# A nanobody against a DUF4286 family protein

The target is a DUF4286 family protein from Yinghuangia sp. ASG 101: MAKGIFLVENSPCSPEREAEFNQWYDEVHLPEMCAVEGVVSARRFAGAAGEMTYVTVYELEADDLDGVRAAISAAAVNGDIHMSDSIRKDPPSRFRILRTIGEYAPDQA

The starting binder is a nanobody (VHH): QVQLAESGGGLVQAGGSLRLSCAASGRLDNFPYLGWFRQAPGKERDFVAGIGWRGERIYYADSVKGRFTITRDNYKNTLYLQMDSLKPEDTAVYYCKGLLDQPGKRKTKIVWGQGTLVTVSS

Here is the predicted structure of the unmutated complex.
Amino acid sequence: MAKGIFLVENSPCSPEREAEFNQWYDEVHLPEMCAVEGVVSARRFAGAAGEMTYVTVYELEADDLDGVRAAISAAAVNGDIHMSDSIRKDPPSRFRILRTIGEYAPDQA
Amino acid sequence: QVQLAESGGGLVQAGGSLRLSCAASGRLDNFPYLGWFRQAPGKERDFVAGIGWRGERIYYADSVKGRFTITRDNYKNTLYLQMDSLKPEDTAVYYCKGLLDQPGKRKTKIVWGQGTLVTVSS
């Protein structure tokens, strides 16, 4: 069982559609992504005020992390994952698969 | 196991209208998100429209905005797609899709219907 993340960076296609982009991401896209086997959870991050670039981090757990990436791609093609027209396509979303190679959590009270 | 079943497809002339229905075998309010997709021969499935749990969040593909209307009726456990001003390029198999939240399992389930054929002739 390997652990890692699928890191995605993207933006709304225009300032006028930013609210639509964020609503769709939170209400539709994150749950659809988490339906893929090996995608455990997701967190979204915004940049500084006025910045329209967003980062989403999906926690992955699978025997084959590259297999999870392939499953995500297949789900986008077959419609299991809806890709909103509100996503900026030029430049396209940037993404990475990263393997967890260490972690630390302080003891909690 | 919840199932979705589409109906209402058929042959219609360009400029005409059709209303598609998607009946759920369980409670429709168990779907925080429902949507319509379509697939023309030899093409990938394309998003058409989506609607949130209370009907307040509605999404349309740019190609259908102003012509199609998605609604949900939780009393009748049915999702609808009203299609007006139909064009030949709207010809496709239309699929209902549901996003089913499974709270105790930390997993979302996607449910698809079998599809209903819509043919728009010139």

Numbering is sequential along each chain, with no antibody scheme. The target site includes a helical stretch carrying Gln23, Trp24, Glu27, Val28, Pro31, Glu32 and Ala35, and a loop from Gly79 to His82.

All structures and binding effects here are computed, and none has been tested experimentally. Each step mutates the current lead, the best design so far.

## Step 1: Ile110Phe

What is predicted to happen to binding with Ile110Phe in CDR3?

Result: It gets weaker. Ile110 rests against the target's Ala35 and Asp80. Phenylalanine keeps both and reaches Glu32, but a bulky ring may suit this acidic spot poorly. We keep isoleucine.

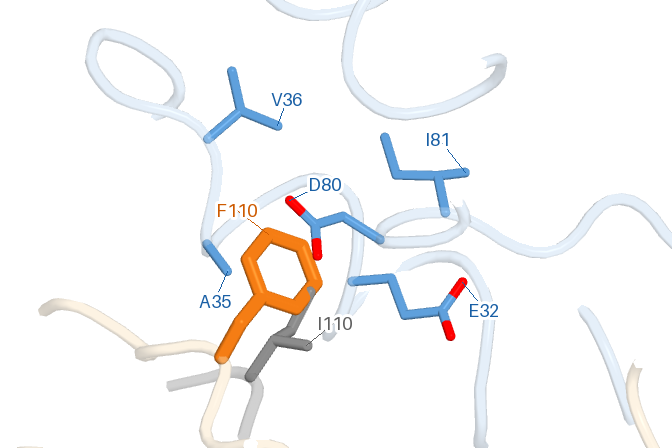
Ile110Phe near target Glu32, Ala35 and Asp80, with the old side chain gray, the new one orange and target residues blue. The close-ups each come from a single predicted structure, whose polar contacts are dashed; only those that persist from model to model count as bonds in the text.

## Step 2: Leu99Trp

Is Leu99Trp in CDR3 predicted to strengthen or weaken binding?

Result: Weaken it, greatly. Leu99 lies against the target's Pro31 and Glu32, whereas the tryptophan variant finds no reliable binding arrangement. There is probably too little room beside the helix, so leucine stays.

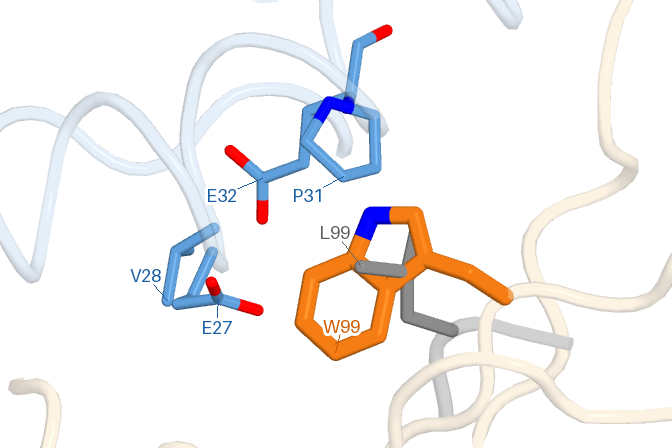
Leu99Trp near target Val28, Pro31 and Glu32.

## Step 3: Lys97Ser

If we made Lys97Ser in CDR3, would predicted binding suffer?

Result: Yes, severely. Lys97 forms a salt bridge with the target's Glu32 and hydrogen bonds to the backbone of Gly79 and Asp80, tying helix to loop. The variant cannot be placed convincingly, presumably because serine lacks both reach and charge. We keep lysine.

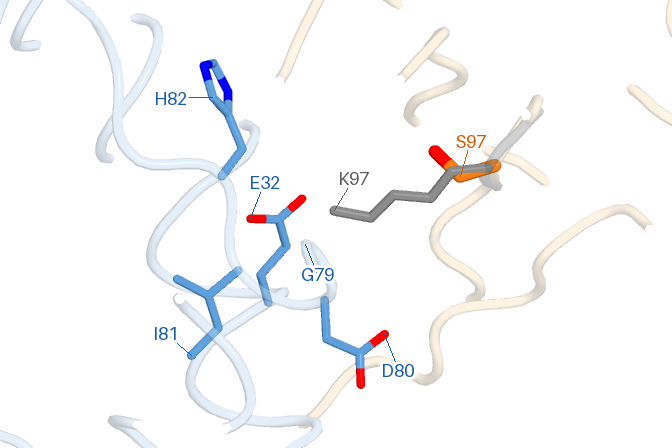
Lys97Ser laid onto the earlier pose, near target Glu32, Gly79 and Asp80.

## Step 4: Tyr33Asn + Arg57Ser + Leu99Val + Thr108Asn

Could Tyr33Asn + Arg57Ser + Leu99Val + Thr108Asn weaken the interaction?

Result: Yes, a large loss is predicted. In the current lead, Tyr33 in CDR1 touches the target's Val28, Arg57 in CDR2 pairs with Glu27, and Leu99 and Thr108 in CDR3 meet Pro31. No dependable complex emerges, and we cannot blame any one mutation. We discard the set.

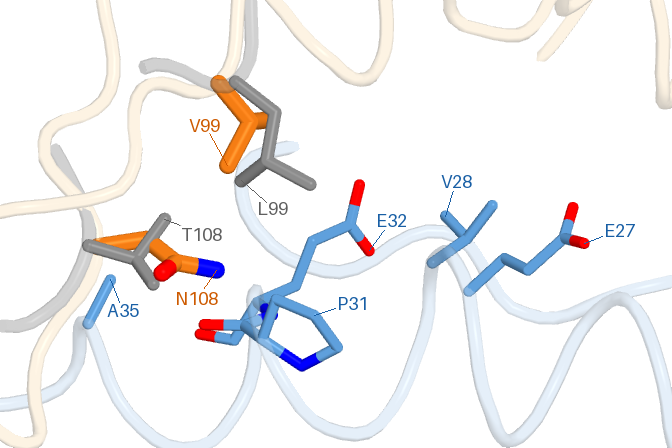
Thr108Asn and Leu99Val laid onto the earlier pose, near target Pro31, Glu32 and Ala35.

## Step 5: Gly52Thr

What should happen to binding if we go with Gly52Thr in CDR2?

Result: It is predicted to improve. Gly52 makes no lasting contact, while threonine settles against the target's Glu27. A small polar side chain plausibly fills a gap beside that glutamate. This becomes the current lead.

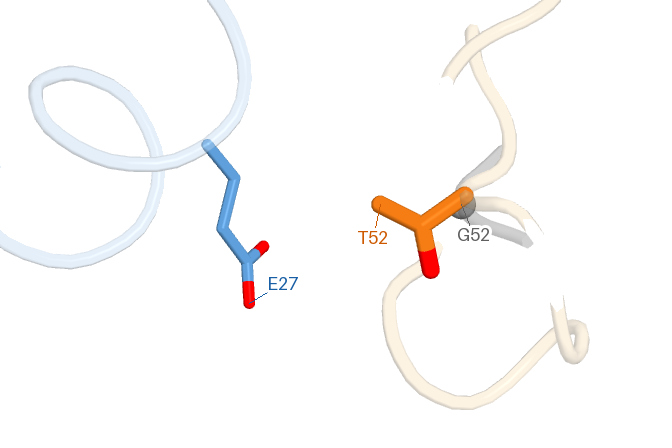
Gly52Thr beside target Glu27.

## Step 6: Arg57Ser

Is Arg57Ser predicted to strengthen or weaken binding?

Result: Neither; it stays about the same. Arg57 hydrogen bonds to the target's Gln23 and forms a salt bridge with Glu27. Serine hydrogen bonds to both, which apparently makes up for the lost charge. Arginine stays for now.

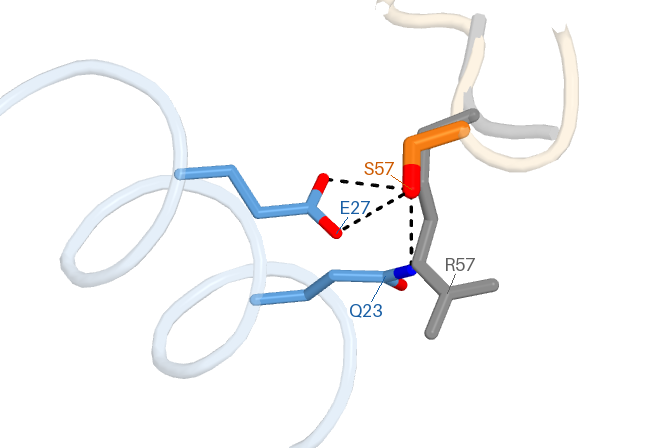
Arg57Ser beside target Gln23 and Glu27.

## Step 7: Tyr33Asp + Arg57Leu + Tyr59Phe + Lys107Pro

With Tyr33Asp + Arg57Leu + Tyr59Phe + Lys107Pro, would predicted binding suffer?

Result: Yes, badly, and no trustworthy arrangement is found. The set puts a charge where Tyr33 meets the target's Val28. It also removes the groups through which Arg57 and Tyr59 in CDR2 bond to Glu27, and Lys107 in CDR3 to the backbone around Cys34. Any of these could matter, and none is kept.

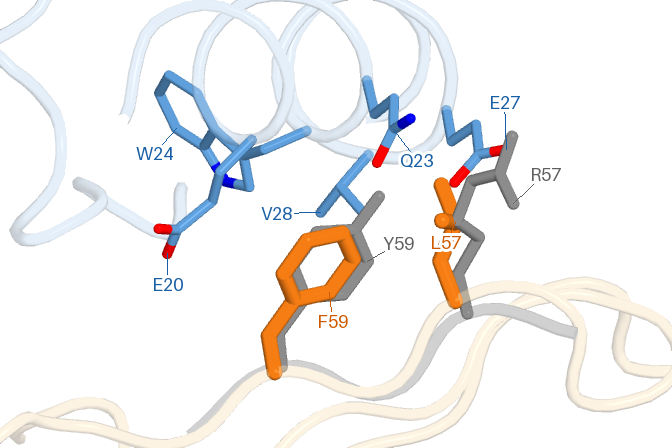
Tyr59Phe and Arg57Leu laid onto the earlier pose, near target Gln23, Trp24 and Glu27.

## Step 8: Gly55Ser + Arg57Ser + Asp101Tyr + Thr108Asn

Could Gly55Ser + Arg57Ser + Asp101Tyr + Thr108Asn weaken the interaction?

Result: Unlikely; it is predicted to strengthen it. In CDR2, Ser55 adds hydrogen bonds to the target's Gln23 and Glu27 where glycine had none, and Ser57 holds Gln23. In CDR3, Asn108 stays against the target's Ala35 and gains hydrogen bonds to the backbone of Pro31 and Cys34. Position 101 has no stable contact before or after.

Elsewhere, the binder's Thr52 gains a hydrogen bond to Glu27 and its Tyr33 one to His82, while some framework contacts lapse. The richer polar network may explain the gain, though no single mutation can take credit. The whole set enters the current lead.

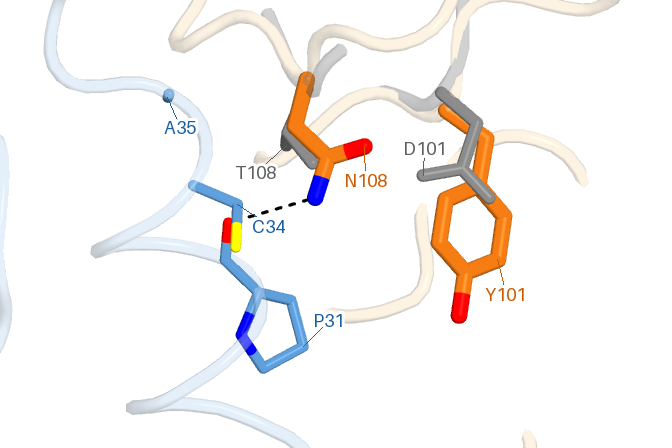
Thr108Asn and Asp101Tyr, with target Pro31, Cys34 and Ala35.

## Step 9: Ser55His

What happens to predicted binding with Ser55His?

Result: It gets weaker. Histidine leans on the target's Glu27 but loses serine's hydrogen bonds to Gln23 and Glu27. Although the binder's Ser57 picks up a bond to Glu27, a compact hydroxyl seems to fit position 55 better. We keep serine.

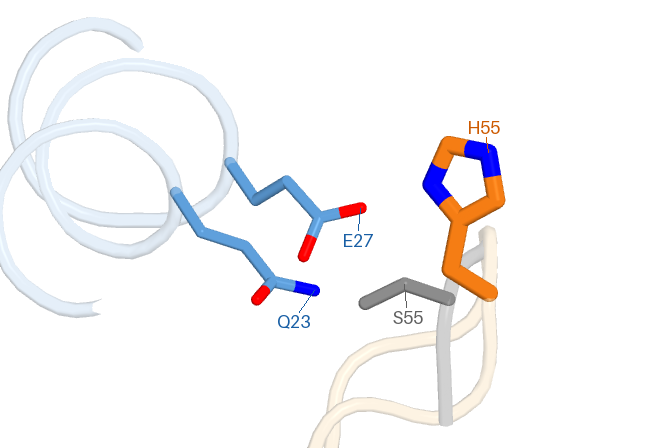
Ser55His beside target Gln23 and Glu27.

## Step 10: Leu99Arg

Is Leu99Arg predicted to strengthen or weaken binding?

Result: Weaken it sharply, leaving no credible complex. Arginine might seem a natural partner for the target's Glu32, but leucine also touches the nonpolar ring of Pro31. As with tryptophan, the side chain is probably too large, and charge may add a penalty. Leucine stays.

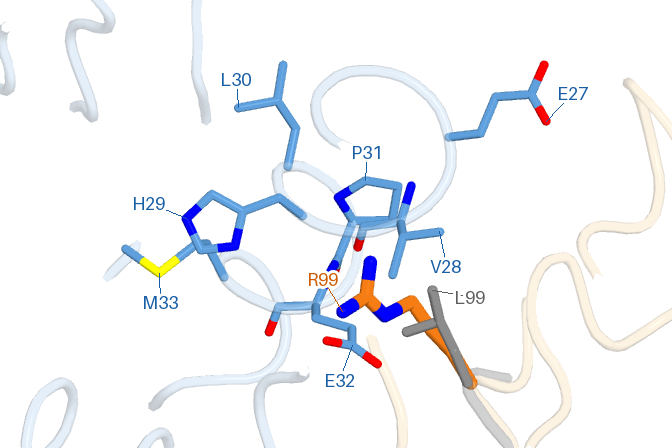
Leu99Arg laid onto the earlier pose, near target Pro31 and Glu32.

## Step 11: Tyr33Met + Arg54His + Ser55Thr + Ile110Val

If we made Tyr33Met + Arg54His + Ser55Thr + Ile110Val, would predicted binding suffer?

Result: Yes, greatly, and the nanobody docks differently. Its residue 33 leaves the target's Val28 and His82 for Val77. In CDR2, His54 and Thr55 abandon Glu27 for the target's Met83, Ser93 and Phe95, while Val110 in CDR3 loses contact. These new partners reflect the relocation and say little about individual mutations. We discard the set.

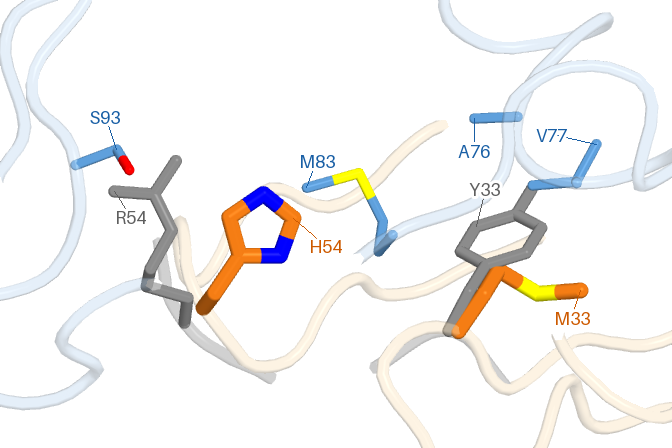
Tyr33Met and Arg54His, with the old binder laid onto the new pose, near target Val77, Met83 and Ser93.

## Step 12: Arg54His + Tyr59Arg + Leu99Gly + Lys109Arg

Could Arg54His + Tyr59Arg + Leu99Gly + Lys109Arg weaken the interaction?

Result: Yes, predicted binding falls steeply, again in a different orientation. Binder residue 59 trades the target's Trp24 for Ala70, Ser73 and Ala74, His54 meets the target's Pro92, and Gly99 and Arg109 in CDR3 make no lasting contact. Losing Tyr59 and Leu99 together may release the helix, though neither change is isolated. The current lead stands.

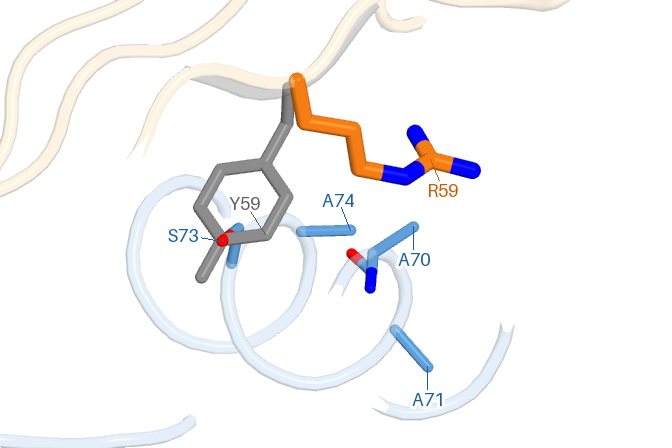
Tyr59Arg, with the old binder laid onto the new pose, near target Ala70, Ser73 and Ala74.

## Step 13: Leu99Val

What is expected to happen to binding with Leu99Val?

Result: It improves. Valine touches the target's Pro31 and Glu32 just as leucine does. Nearby, the binder's Pro32 now reaches target Pro31 and its Ile110 reaches Glu32, although Lys107 loses a hydrogen bond to Cys34. A shorter side chain may let its neighbors settle closer, consistent with the results for tryptophan and arginine. This becomes the current lead.

Of the mutations in step 4, only Tyr33Asn has not reappeared in an improved design, which casts suspicion on it without proving anything.

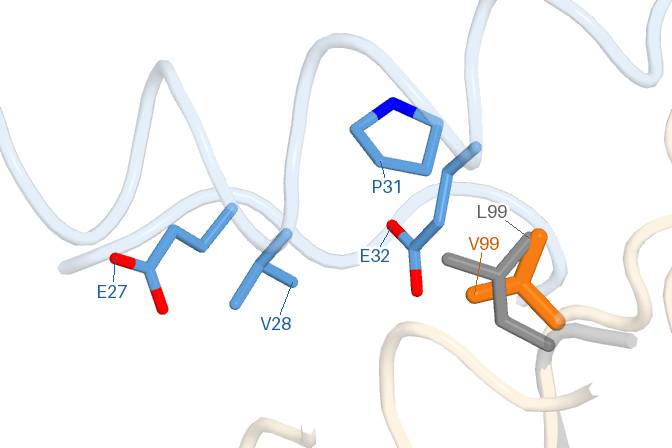
Leu99Val beside target Pro31 and Glu32.

## Step 14: Ser57Asn + Lys107Gln + Asn108Arg + Ile110Arg

Is Ser57Asn + Lys107Gln + Asn108Arg + Ile110Arg predicted to strengthen or weaken binding?

Result: Weaken it greatly, with no reliable placement. The set alters Ser57's link to the target's Gln23, along with the CDR3 residues gathered around Ala35. The long arginines may crowd that patch despite the acidic residues nearby, but we cannot separate the effects. None is kept.

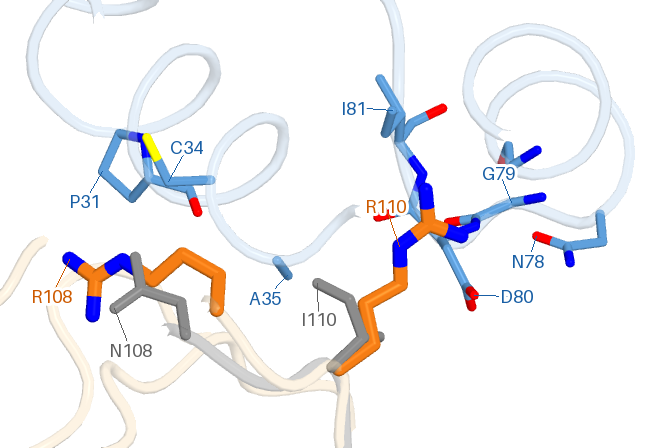
Asn108Arg and Ile110Arg laid onto the earlier pose, near target Pro31, Cys34, Ala35 and Asp80.

## Step 15: Thr52Ala

If we made Thr52Ala, would predicted binding suffer?

Result: Yes. Alanine still touches the target's Glu27 but cannot supply threonine's hydrogen bond. The binder's Arg54 and Ser55 also lose contacts with Glu27, while Tyr59 gains one. Threonine outperforms both glycine and alanine, suggesting that its bulk and hydroxyl help, so it stays.

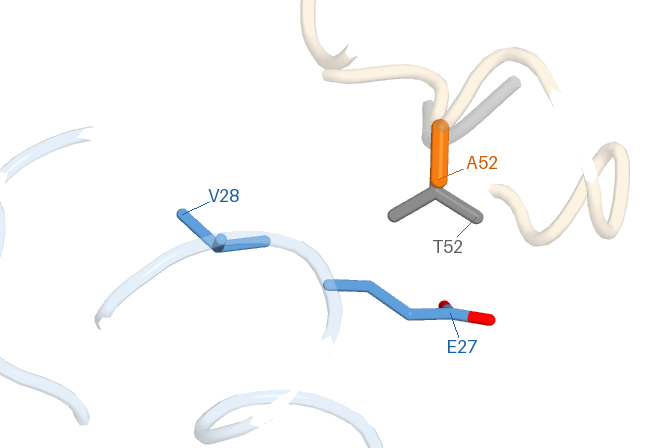
Thr52Ala near target Glu27 and Val28.

## Step 16: Lys109Ser

Could Lys109Ser weaken the interaction?

Result: Unlikely; predicted binding stays similar. Either side chain only grazes the target's Ala35, so this position probably contributes little. The binder's Asn108 loses its backbone bond to Cys34 without evident cost. We keep lysine.

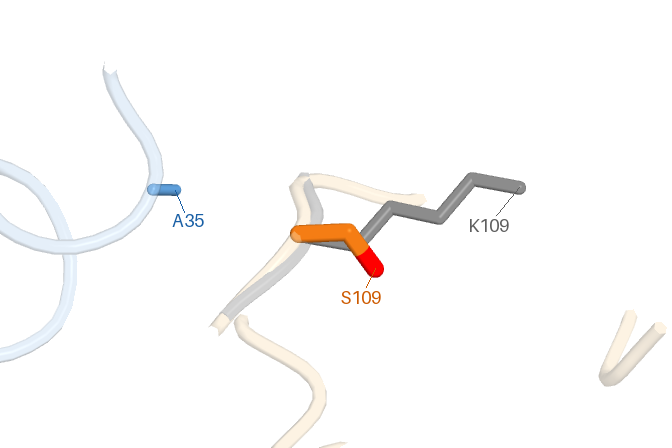
Lys109Ser near target Ala35.

## What this target wants from a binder

The best design comes from step 13. It carries Gly52Thr + Gly55Ser + Arg57Ser + Leu99Val + Asp101Tyr + Thr108Asn and is predicted to bind far better than the start, with a confidently modeled interface.

Its sequence is: QVQLAESGGGLVQAGGSLRLSCAASGRLDNFPYLGWFRQAPGKERDFVAGITWRSESIYYADSVKGRFTITRDNYKNTLYLQMDSLKPEDTAVYYCKGVLYQPGKRKNKIVWGQGTLVTVSS

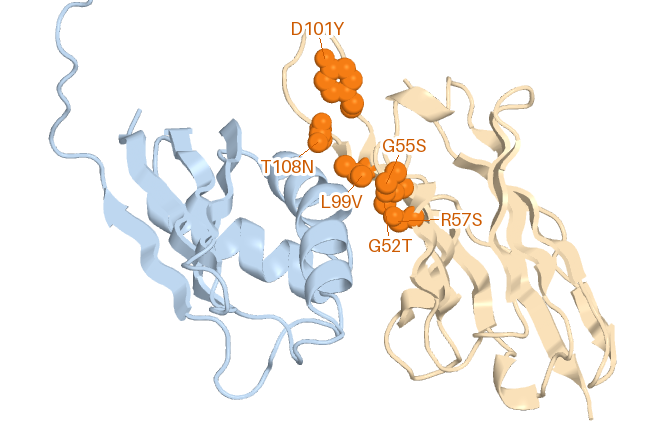
The final complex, with the target pale blue, the binder pale orange and side chains that differ from the start as orange spheres.

Around the target's Gln23 and Glu27, the predictions favor small hydrogen-bonding side chains in CDR2: threonine at 52 and serine at 55. Position 57 accepts serine or arginine, and Arg54 supplies a salt bridge to Glu27.

In CDR3, they favor lysine at 97 to join the target's Glu32 to the Gly79–Asp80 backbone, and a compact hydrophobic residue at 99, best valine, against Pro31. Beside the target's Ala35, isoleucine is preferred to phenylalanine at 110, and Asn108 bonds to the backbone, though its benefit is never isolated.

The binder's Tyr33 and Tyr59 cover the target's Val28 and Trp24 and seem worth preserving, although they change only in combinations. Framework residues Phe37, Phe47 and Trp112 hold the target's loop from Gly79 to His82.

The predictions argue against shortening Lys97, stripping the hydroxyl from Thr52, or putting bulky side chains at 55, 99 or 110. Even on this acidic surface, added positive charge appears to be no substitute for fit.